# Editing a nanobody against a putative BRCT domain protein

The target is a putative BRCT domain protein from Botryosphaeriaceae.

Target sequence: MPDQADQARAQSPLAGVILCCTSINAEQRNELAKWATEMGAAHKYDLTSDVTHLVVGHIDTHKYKYVAKERPDVKVVTPKWVAAVRESWLQGGETDVEKLEEEHRVPTFFDLRICITGFEELSQRKYLEDTVIAHGAFYQGDLTKAVTHLIVAVPTGKKYDFARQHKIKTVSLEWITDSIERRMTLDETLYDPILPREEPTK

Starting nanobody, numbered sequentially along the chain: EVQLVESGGGLVQAGESLRLSCAASGSVGKIILMGWYRQPPGKQREGVAAIGFLGKTEYAESVKGRFAISKANAKNTVYLQMNSLRPEDTAVYYCKVFDTRGDYWGQGTQVTVSS

Predicted structure:
Amino acid sequence: MPDQADQARAQSPLAGVILCCTSINAEQRNELAKWATEMGAAHKYDLTSDVTHLVVGHIDTHKYKYVAKERPDVKVVTPKWVAAVRESWLQGGETDVEKLEEEHRVPTFFDLRICITGFEELSQRKYLEDTVIAHGAFYQGDLTKAVTHLIVAVPTGKKYDFARQHKIKTVSLEWITDSIERRMTLDETLYDPILPREEPTK
Amino acid sequence: EVQLVESGGGLVQAGESLRLSCAASGSVGKIILMGWYRQPPGKQREGVAAIGFLGKTEYAESVKGRFAISKANAKNTVYLQMNSLRPEDTAVYYCKVFDTRGDYWGQGTQVTVSS
């Protein structure tokens, strides 16, 4: 009889969910926790081993970085996910929690402003630009202090020097491809461009 | 060092098909963009087709609908299926790979299409 499982889900659409928040102010976190609990979830202040979902305000946090490195099983969502499930649940009917989870997934490069340097061909530059935009970043052709990340082909040149002087994170191309495969921004310290391959250009 | 080996070229009649392949070997990084260029007799090298690591393809207007690019990620290999060949497609065809470490070119393979 599947009716009991369906009815339990209709009454508790987040049953089995264990939430943890990062970069969410206390007032909003308390509201999210209250809503989630009403929907059958548990809320934890700490990122314990049984956490299933991380609710993210911004990605530059220890909890986000830990999940990116160590917890591929944890789903990363914005606060809008909890609100969207709740709004649907209060209107009655069937709530597709998993569809809403994907719709409110934190994009891989959420709120990052990316510039590139050292890529000569227009097709390469356009492909990289389109790729980072498609995965949630803002793209900038010109390097300014507003840029968060500079993608570096070779660790030389005016853009590279400017980025180092202004503490803009400089990363190799592998950071882009690996972060996209992970679906989360990976630790930039692992992608330092200062250690290039010794091979000559063709 | 990365090495690219093209194969599959040759002499064919107009309207026939050829399939080119290009295998990347050596210290290959994560491949970002792979593609084919060609140099017709007495002309400059021109782009033919490209495929990105996420699968997006682009084609020169002159080959759209006739040529298809594909890849085998596990083999670091890109393919160019060339259908409905024309004498104007006669050229040396070069593979190009853009990986996380640089740009690499193959040695070229001759394609000749007779009328």

All structures and outcomes described here are computed predictions, plausible but not verified by measurement.

## CDR1 and CDR2 around target Tyr127

As a result of F53M, predicted affinity toward the target falls. The binder's Phe53, in CDR2, rests against target Tyr127, Thr131 and Thr177, and its backbone hydrogen-bonds to Tyr127. With methionine, the model finds no reliable placement for the binder. A flexible chain probably replaces the broad, rigid ring poorly, even though both are hydrophobic.

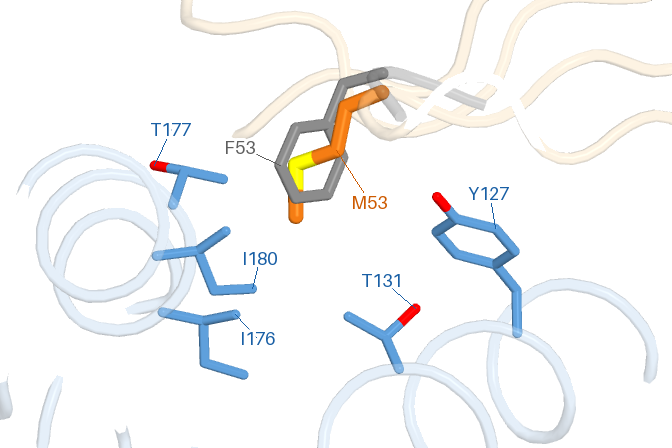
F53M near target Tyr127, Thr131 and Thr177, with the old side chain gray, the new one orange and target residues blue. Only one of the repeated predictions is pictured each time, with dashes for its possible hydrogen bonds; the text follows the consensus of the predictions, so the two can differ.

In the I32F and L54N variant, predicted recognition of the target is poorer than in the running best, still the starting design. The binder's Ile32, in CDR1, touches target Tyr127, Leu173 and Thr177, while the backbone of its Leu54 hydrogen-bonds to Tyr127. This candidate has no dependable bound structure. Crowding by the new ring is possible, but the two edits cannot be judged separately.

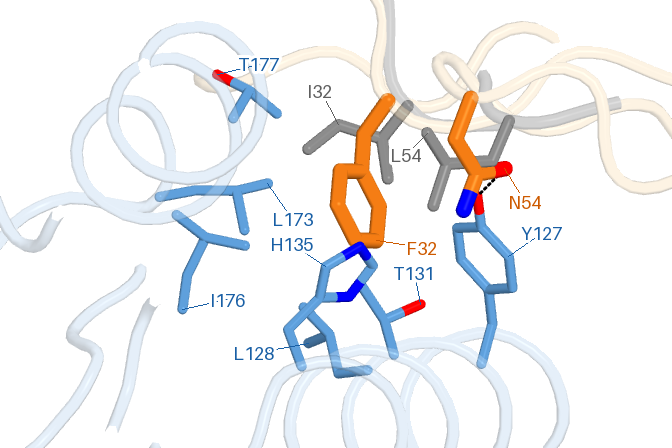
I32F and L54N with target Tyr127, His135, Leu173 and Thr177.

With F53I, modeled binding comes out far weaker than for the running best. Phe53's contacts with target Tyr127, Thr131 and Thr177 give way to an uncertain arrangement. Branched isoleucine, like unbranched methionine, fails to stand in for phenylalanine, suggesting that shape matters here as well as hydrophobicity.

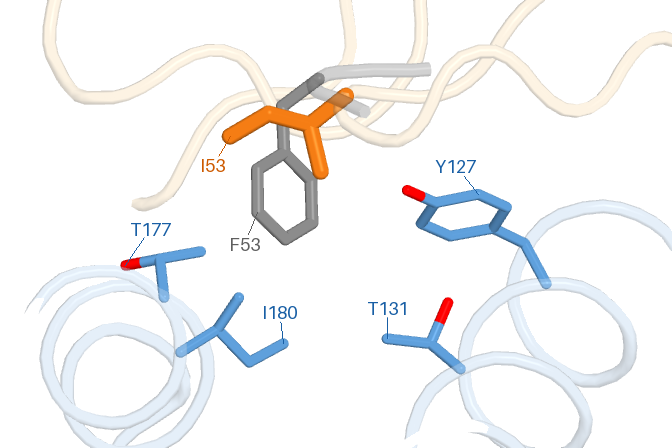
F53I among target Tyr127, Thr131, Thr177 and Ile180.

The L33V variant is predicted to bind the target much less tightly than the running best. The binder's Leu33 leans on target Tyr127 from CDR1, and with valine the complex cannot be placed with confidence. Valine is one carbon shorter and branches closer to the backbone, so it may fall short of the ring.

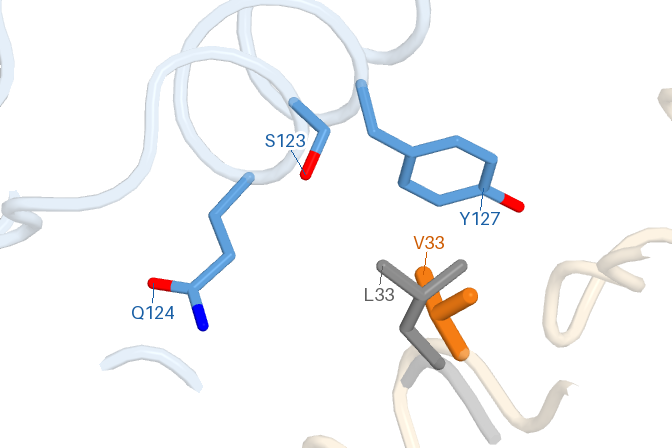
L33V beside target Ser123, Gln124 and Tyr127.

What is modeled next is G52R with R101E, and the pair appears to impair binding severely. The binder's Gly52, in CDR2, only grazes target Tyr127, and its Arg101, in CDR3, lies near the similarly positive target Arg197. Reversing that charge could relieve repulsion, yet no convincing complex emerges. Arginine may be too bulky for position 52, although either edit could be responsible.

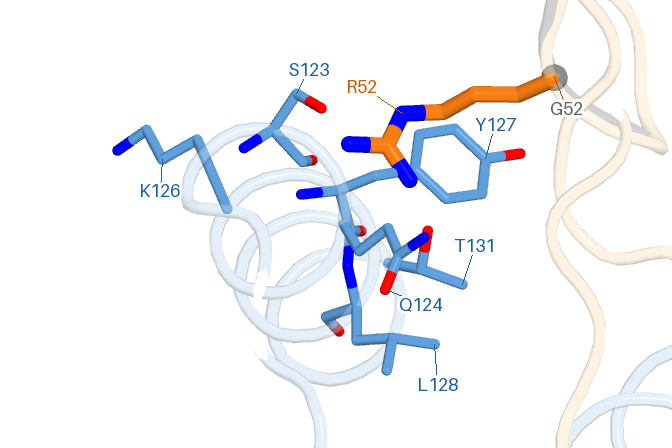
G52R near target Gln124, Lys126 and Tyr127, with the variant laid onto the earlier design's pose.

## CDR3 beside target Leu173 and Glu174

The binder bearing T100V is predicted to engage the target more tightly than the running best does. Its Thr100 sits against target Leu173 and Glu174 and hydrogen-bonds to the latter. Valine keeps both packing contacts, gives up that bond and gains a backbone hydrogen bond to target Arg197. Exchanging a hydroxyl for a methyl preserves the shape and probably suits the neighboring leucine better. T100V is carried forward.

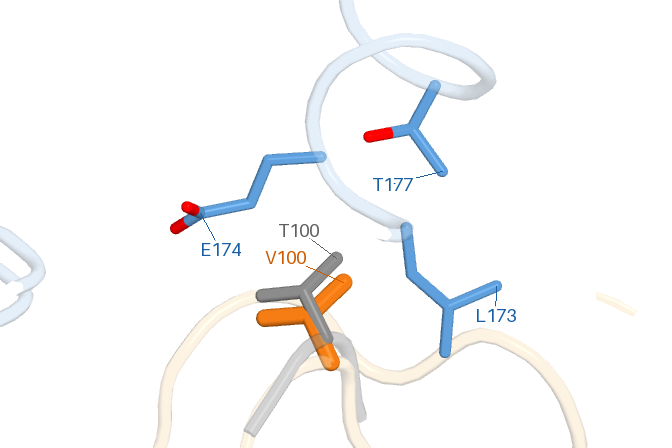
T100V with target Leu173, Glu174 and Thr177.

## The surface from target Phe119 to Thr131

As a result of G52D and F53Y, computed affinity drops below that of the new running best. The binder's Asp52 now presses on target Tyr127 and hydrogen-bonds to it. Its Tyr53, however, loses the contacts that Phe53 makes with target Tyr127 and Ile180, lying against Thr177 and Glu181 instead. Elsewhere, binder Lys30 gains a hydrogen bond to target Thr177, and binder Arg101 approaches the like charge of target Arg197. Binder Tyr37 loses its hydrogen bond to target Glu121, and binder Lys56 its salt bridge to target Asp130. The displaced ring may be the main cost, but neither edit is isolated.

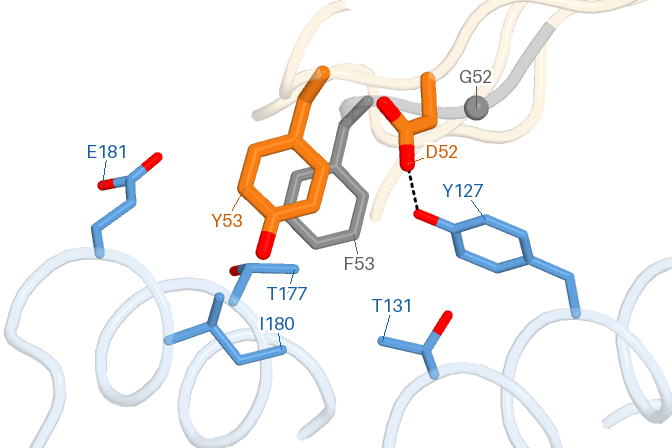
G52D and F53Y with target Tyr127, Thr177, Ile180 and Glu181.

In the L33T and F98I variant, modeled recognition is far poorer than in the running best. There, binder Leu33 meets target Tyr127, and binder Phe98, in CDR3, nestles among target Phe119, Gln124, Leu128 and Leu173. The candidate yields no trustworthy complex. Both edits shrink hydrophobic side chains and may together leave the interface underfilled.

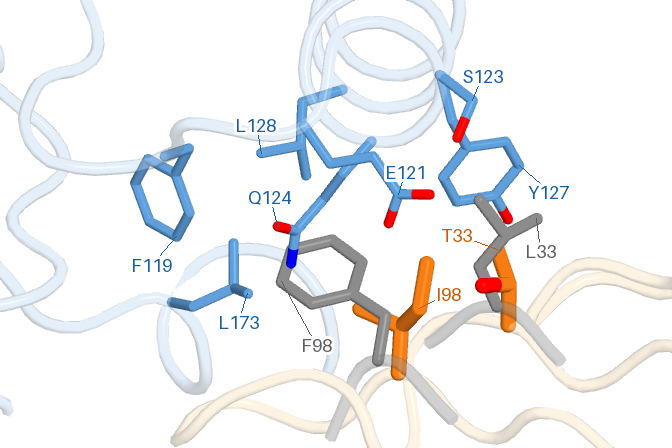
L33T and F98I with target Phe119, Gln124, Tyr127 and Leu173.

With G52K, predicted binding comes out much weaker than for the running best. Glycine's glancing contact with target Tyr127 might suggest spare room, but lysine leaves the binder without a settled position. Glycine may be valuable because it takes up so little space, or because it permits backbone angles that other residues disfavor.

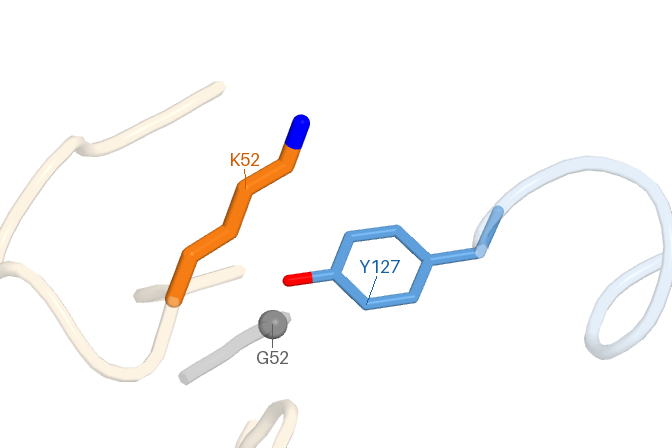
G52K next to target Tyr127.

## The charged residues of CDR3

The R101W variant is expected to bind the target less tightly than the running best. In that design, binder Arg101 hydrogen-bonds to the backbone of target Glu198. Tryptophan instead spreads across target Arg197, Glu198, Glu199 and Pro200. This highly charged loop probably rewards a polar bond more than a large ring, so broader contact need not help.

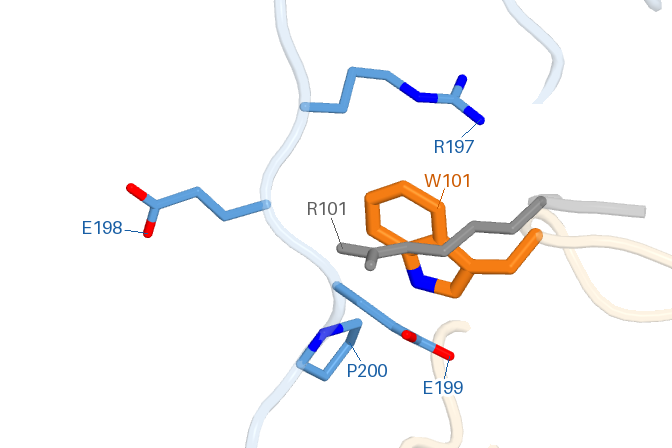
R101W along target Arg197, Glu198, Glu199 and Pro200.

The edit modeled in this case is D103L, and it appears to leave binding about unchanged. The binder's Asp103 hydrogen-bonds to target Gln124, whereas leucine lies against both Gln124 and Glu121. Binder Lys96 gains a hydrogen bond to target Ser123, while the links made by binder Tyr37 and Lys56 disappear. Gains and losses plausibly cancel, and the edit is not kept.

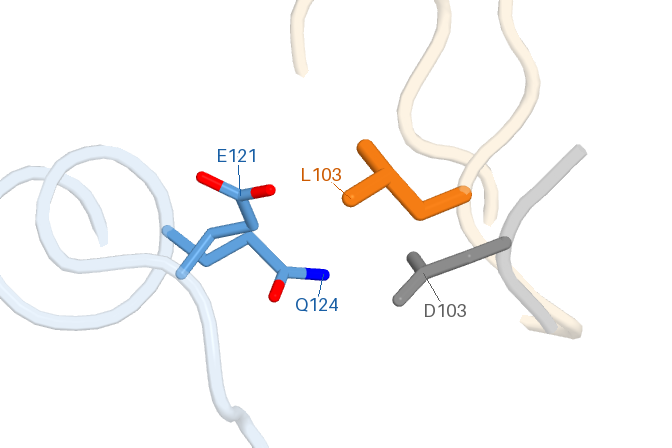
D103L beside target Glu121 and Gln124.

The binder bearing D103F is computed to engage the target far less tightly than the running best does. Phenylalanine cannot supply aspartate's side-chain hydrogen bond to target Gln124, and no clear binding mode is found. Since leucine is tolerated, the likelier problem is the ring's size and rigidity rather than lost polarity.

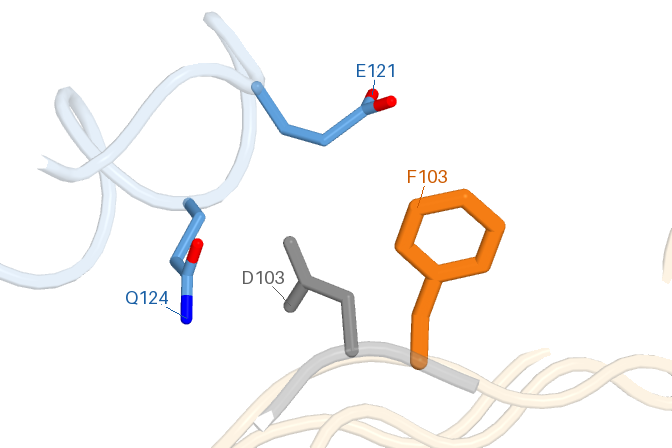
D103F beside target Glu121 and Gln124.

## The CDR2 and CDR3 flanks

As a result of G52I, much of the predicted affinity is lost. Where binder Gly52 just brushes target Tyr127, isoleucine adds a branch next to the backbone, and the model cannot seat the binder reliably. A hydrophobic residue thus fares poorly, as charged lysine does, which points to space or loop geometry as the constraint.

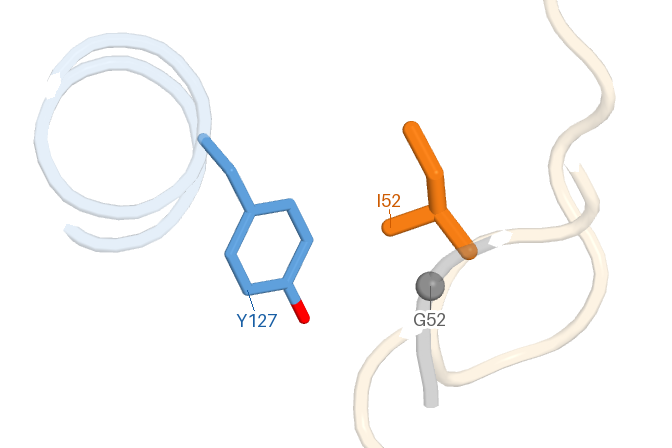
G52I next to target Tyr127.

In the V28L and D103E variant, predicted recognition is much poorer than in the running best. Binder position 28, in CDR1, makes no lasting target contact with either side chain. Binder Glu103 retains the hydrogen bond to target Gln124, but its extra length brings a negative charge close to target Glu121. Repulsion is a reasonable explanation, though an indirect effect of V28L remains possible.

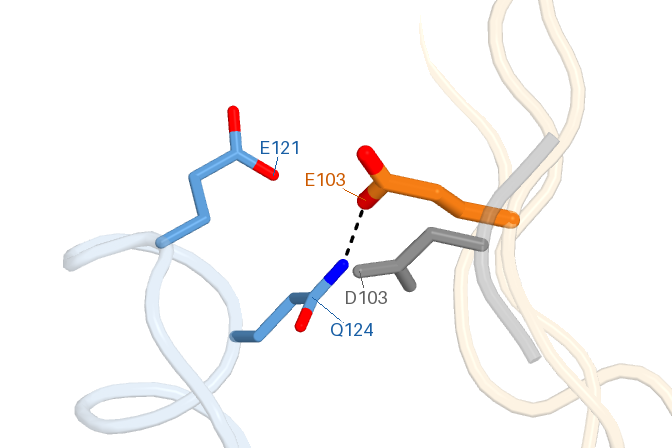
D103E with target Glu121 and Gln124.

With L54E and D103N, modeled binding comes out stronger than for the running best. Binder Leu54 touches target Ile180 in that design, whereas Glu54 lies against target His135 and hydrogen-bonds to it. Binder Asn103 keeps the bond to target Gln124 without carrying a negative charge, which may suit nearby Glu121. Either edit or both could account for the gain, which comes despite losing the links from binder Tyr37 and Lys56. Both edits join T100V in the running best.

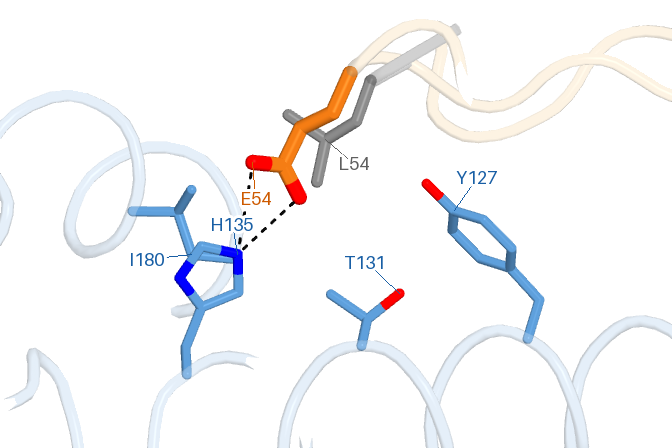
L54E with target Tyr127, Thr131, His135 and Ile180.

## The patch around target Phe119 and Leu173

The F98H variant is predicted to bind the target far less tightly than the running best. Binder Phe98 contacts target Phe119, Gln124 and Leu173. Histidine retains only Gln124, adding a hydrogen bond to it, while binder Lys96 gains packing against target Glu121. These additions apparently cannot repay the loss of hydrophobic contact when the ring becomes smaller and more polar.

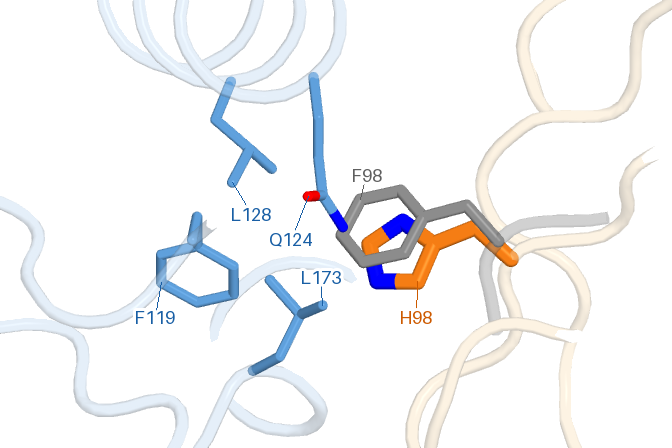
F98H among target Phe119, Gln124, Leu128 and Leu173.

What is modeled here is I32K with F98L, and the combination appears to weaken binding greatly. Binder Ile32 rests on target Tyr127 and Leu173, sharing the leucine with binder Phe98, and the edited candidate has no credible bound arrangement. Lysine would bring a charge into a hydrophobic patch, and leucine would offer less surface than the ring. Their separate costs are unknown.

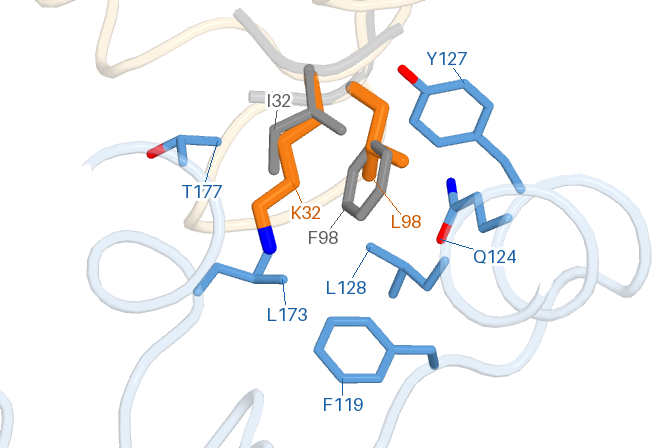
I32K and F98L near target Phe119, Tyr127 and Leu173, with the variant laid onto the earlier design's pose.

## What the target's surface favors

The best design overall carries L54E, T100V and D103N. It is predicted to bind far better than the starting nanobody, with moderate confidence in the modeled interface.

Final sequence: EVQLVESGGGLVQAGESLRLSCAASGSVGKIILMGWYRQPPGKQREGVAAIGFEGKTEYAESVKGRFAISKANAKNTVYLQMNSLRPEDTAVYYCKVFDVRGNYWGQGTQVTVSS

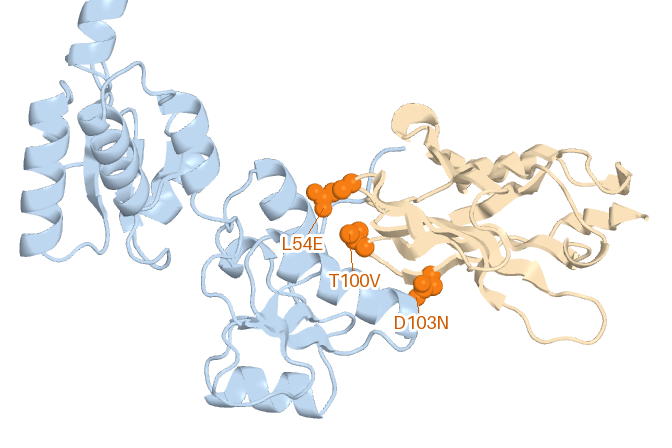
The whole final complex, with the target pale blue, the binder pale orange and the side chains changed by L54E, T100V and D103N as orange spheres.

The predictions favor a closely fitted hydrophobic center. The binder's Ile32, Leu33 and Phe53 gather around target Tyr127, while its Phe98 covers target Phe119 and Leu173. Phenylalanine is preferred at binder positions 53 and 98, leucine at 33 and glycine at 52. Isoleucine also looks suitable at 32, although it is only changed alongside other edits. At 100, a small nonpolar valine is favored over threonine.

Around that center, the predictions favor polar groups matched to a largely acidic rim. Binder Lys30 forms salt bridges with target Asp178 and Glu181, and binder Lys96 with target Glu121, though neither lysine is tested by an edit. Binder Glu54 facing target His135 and binder Asn103 facing target Gln124 are favored as a pair.

The changes to avoid in the binder, by these predictions, are adding bulk at 52, replacing the phenyl ring at 53 or 98, shortening the side chain at 33, and placing large aromatic rings at 101 or 103. A negative charge that reaches toward target Glu121 is probably best avoided too.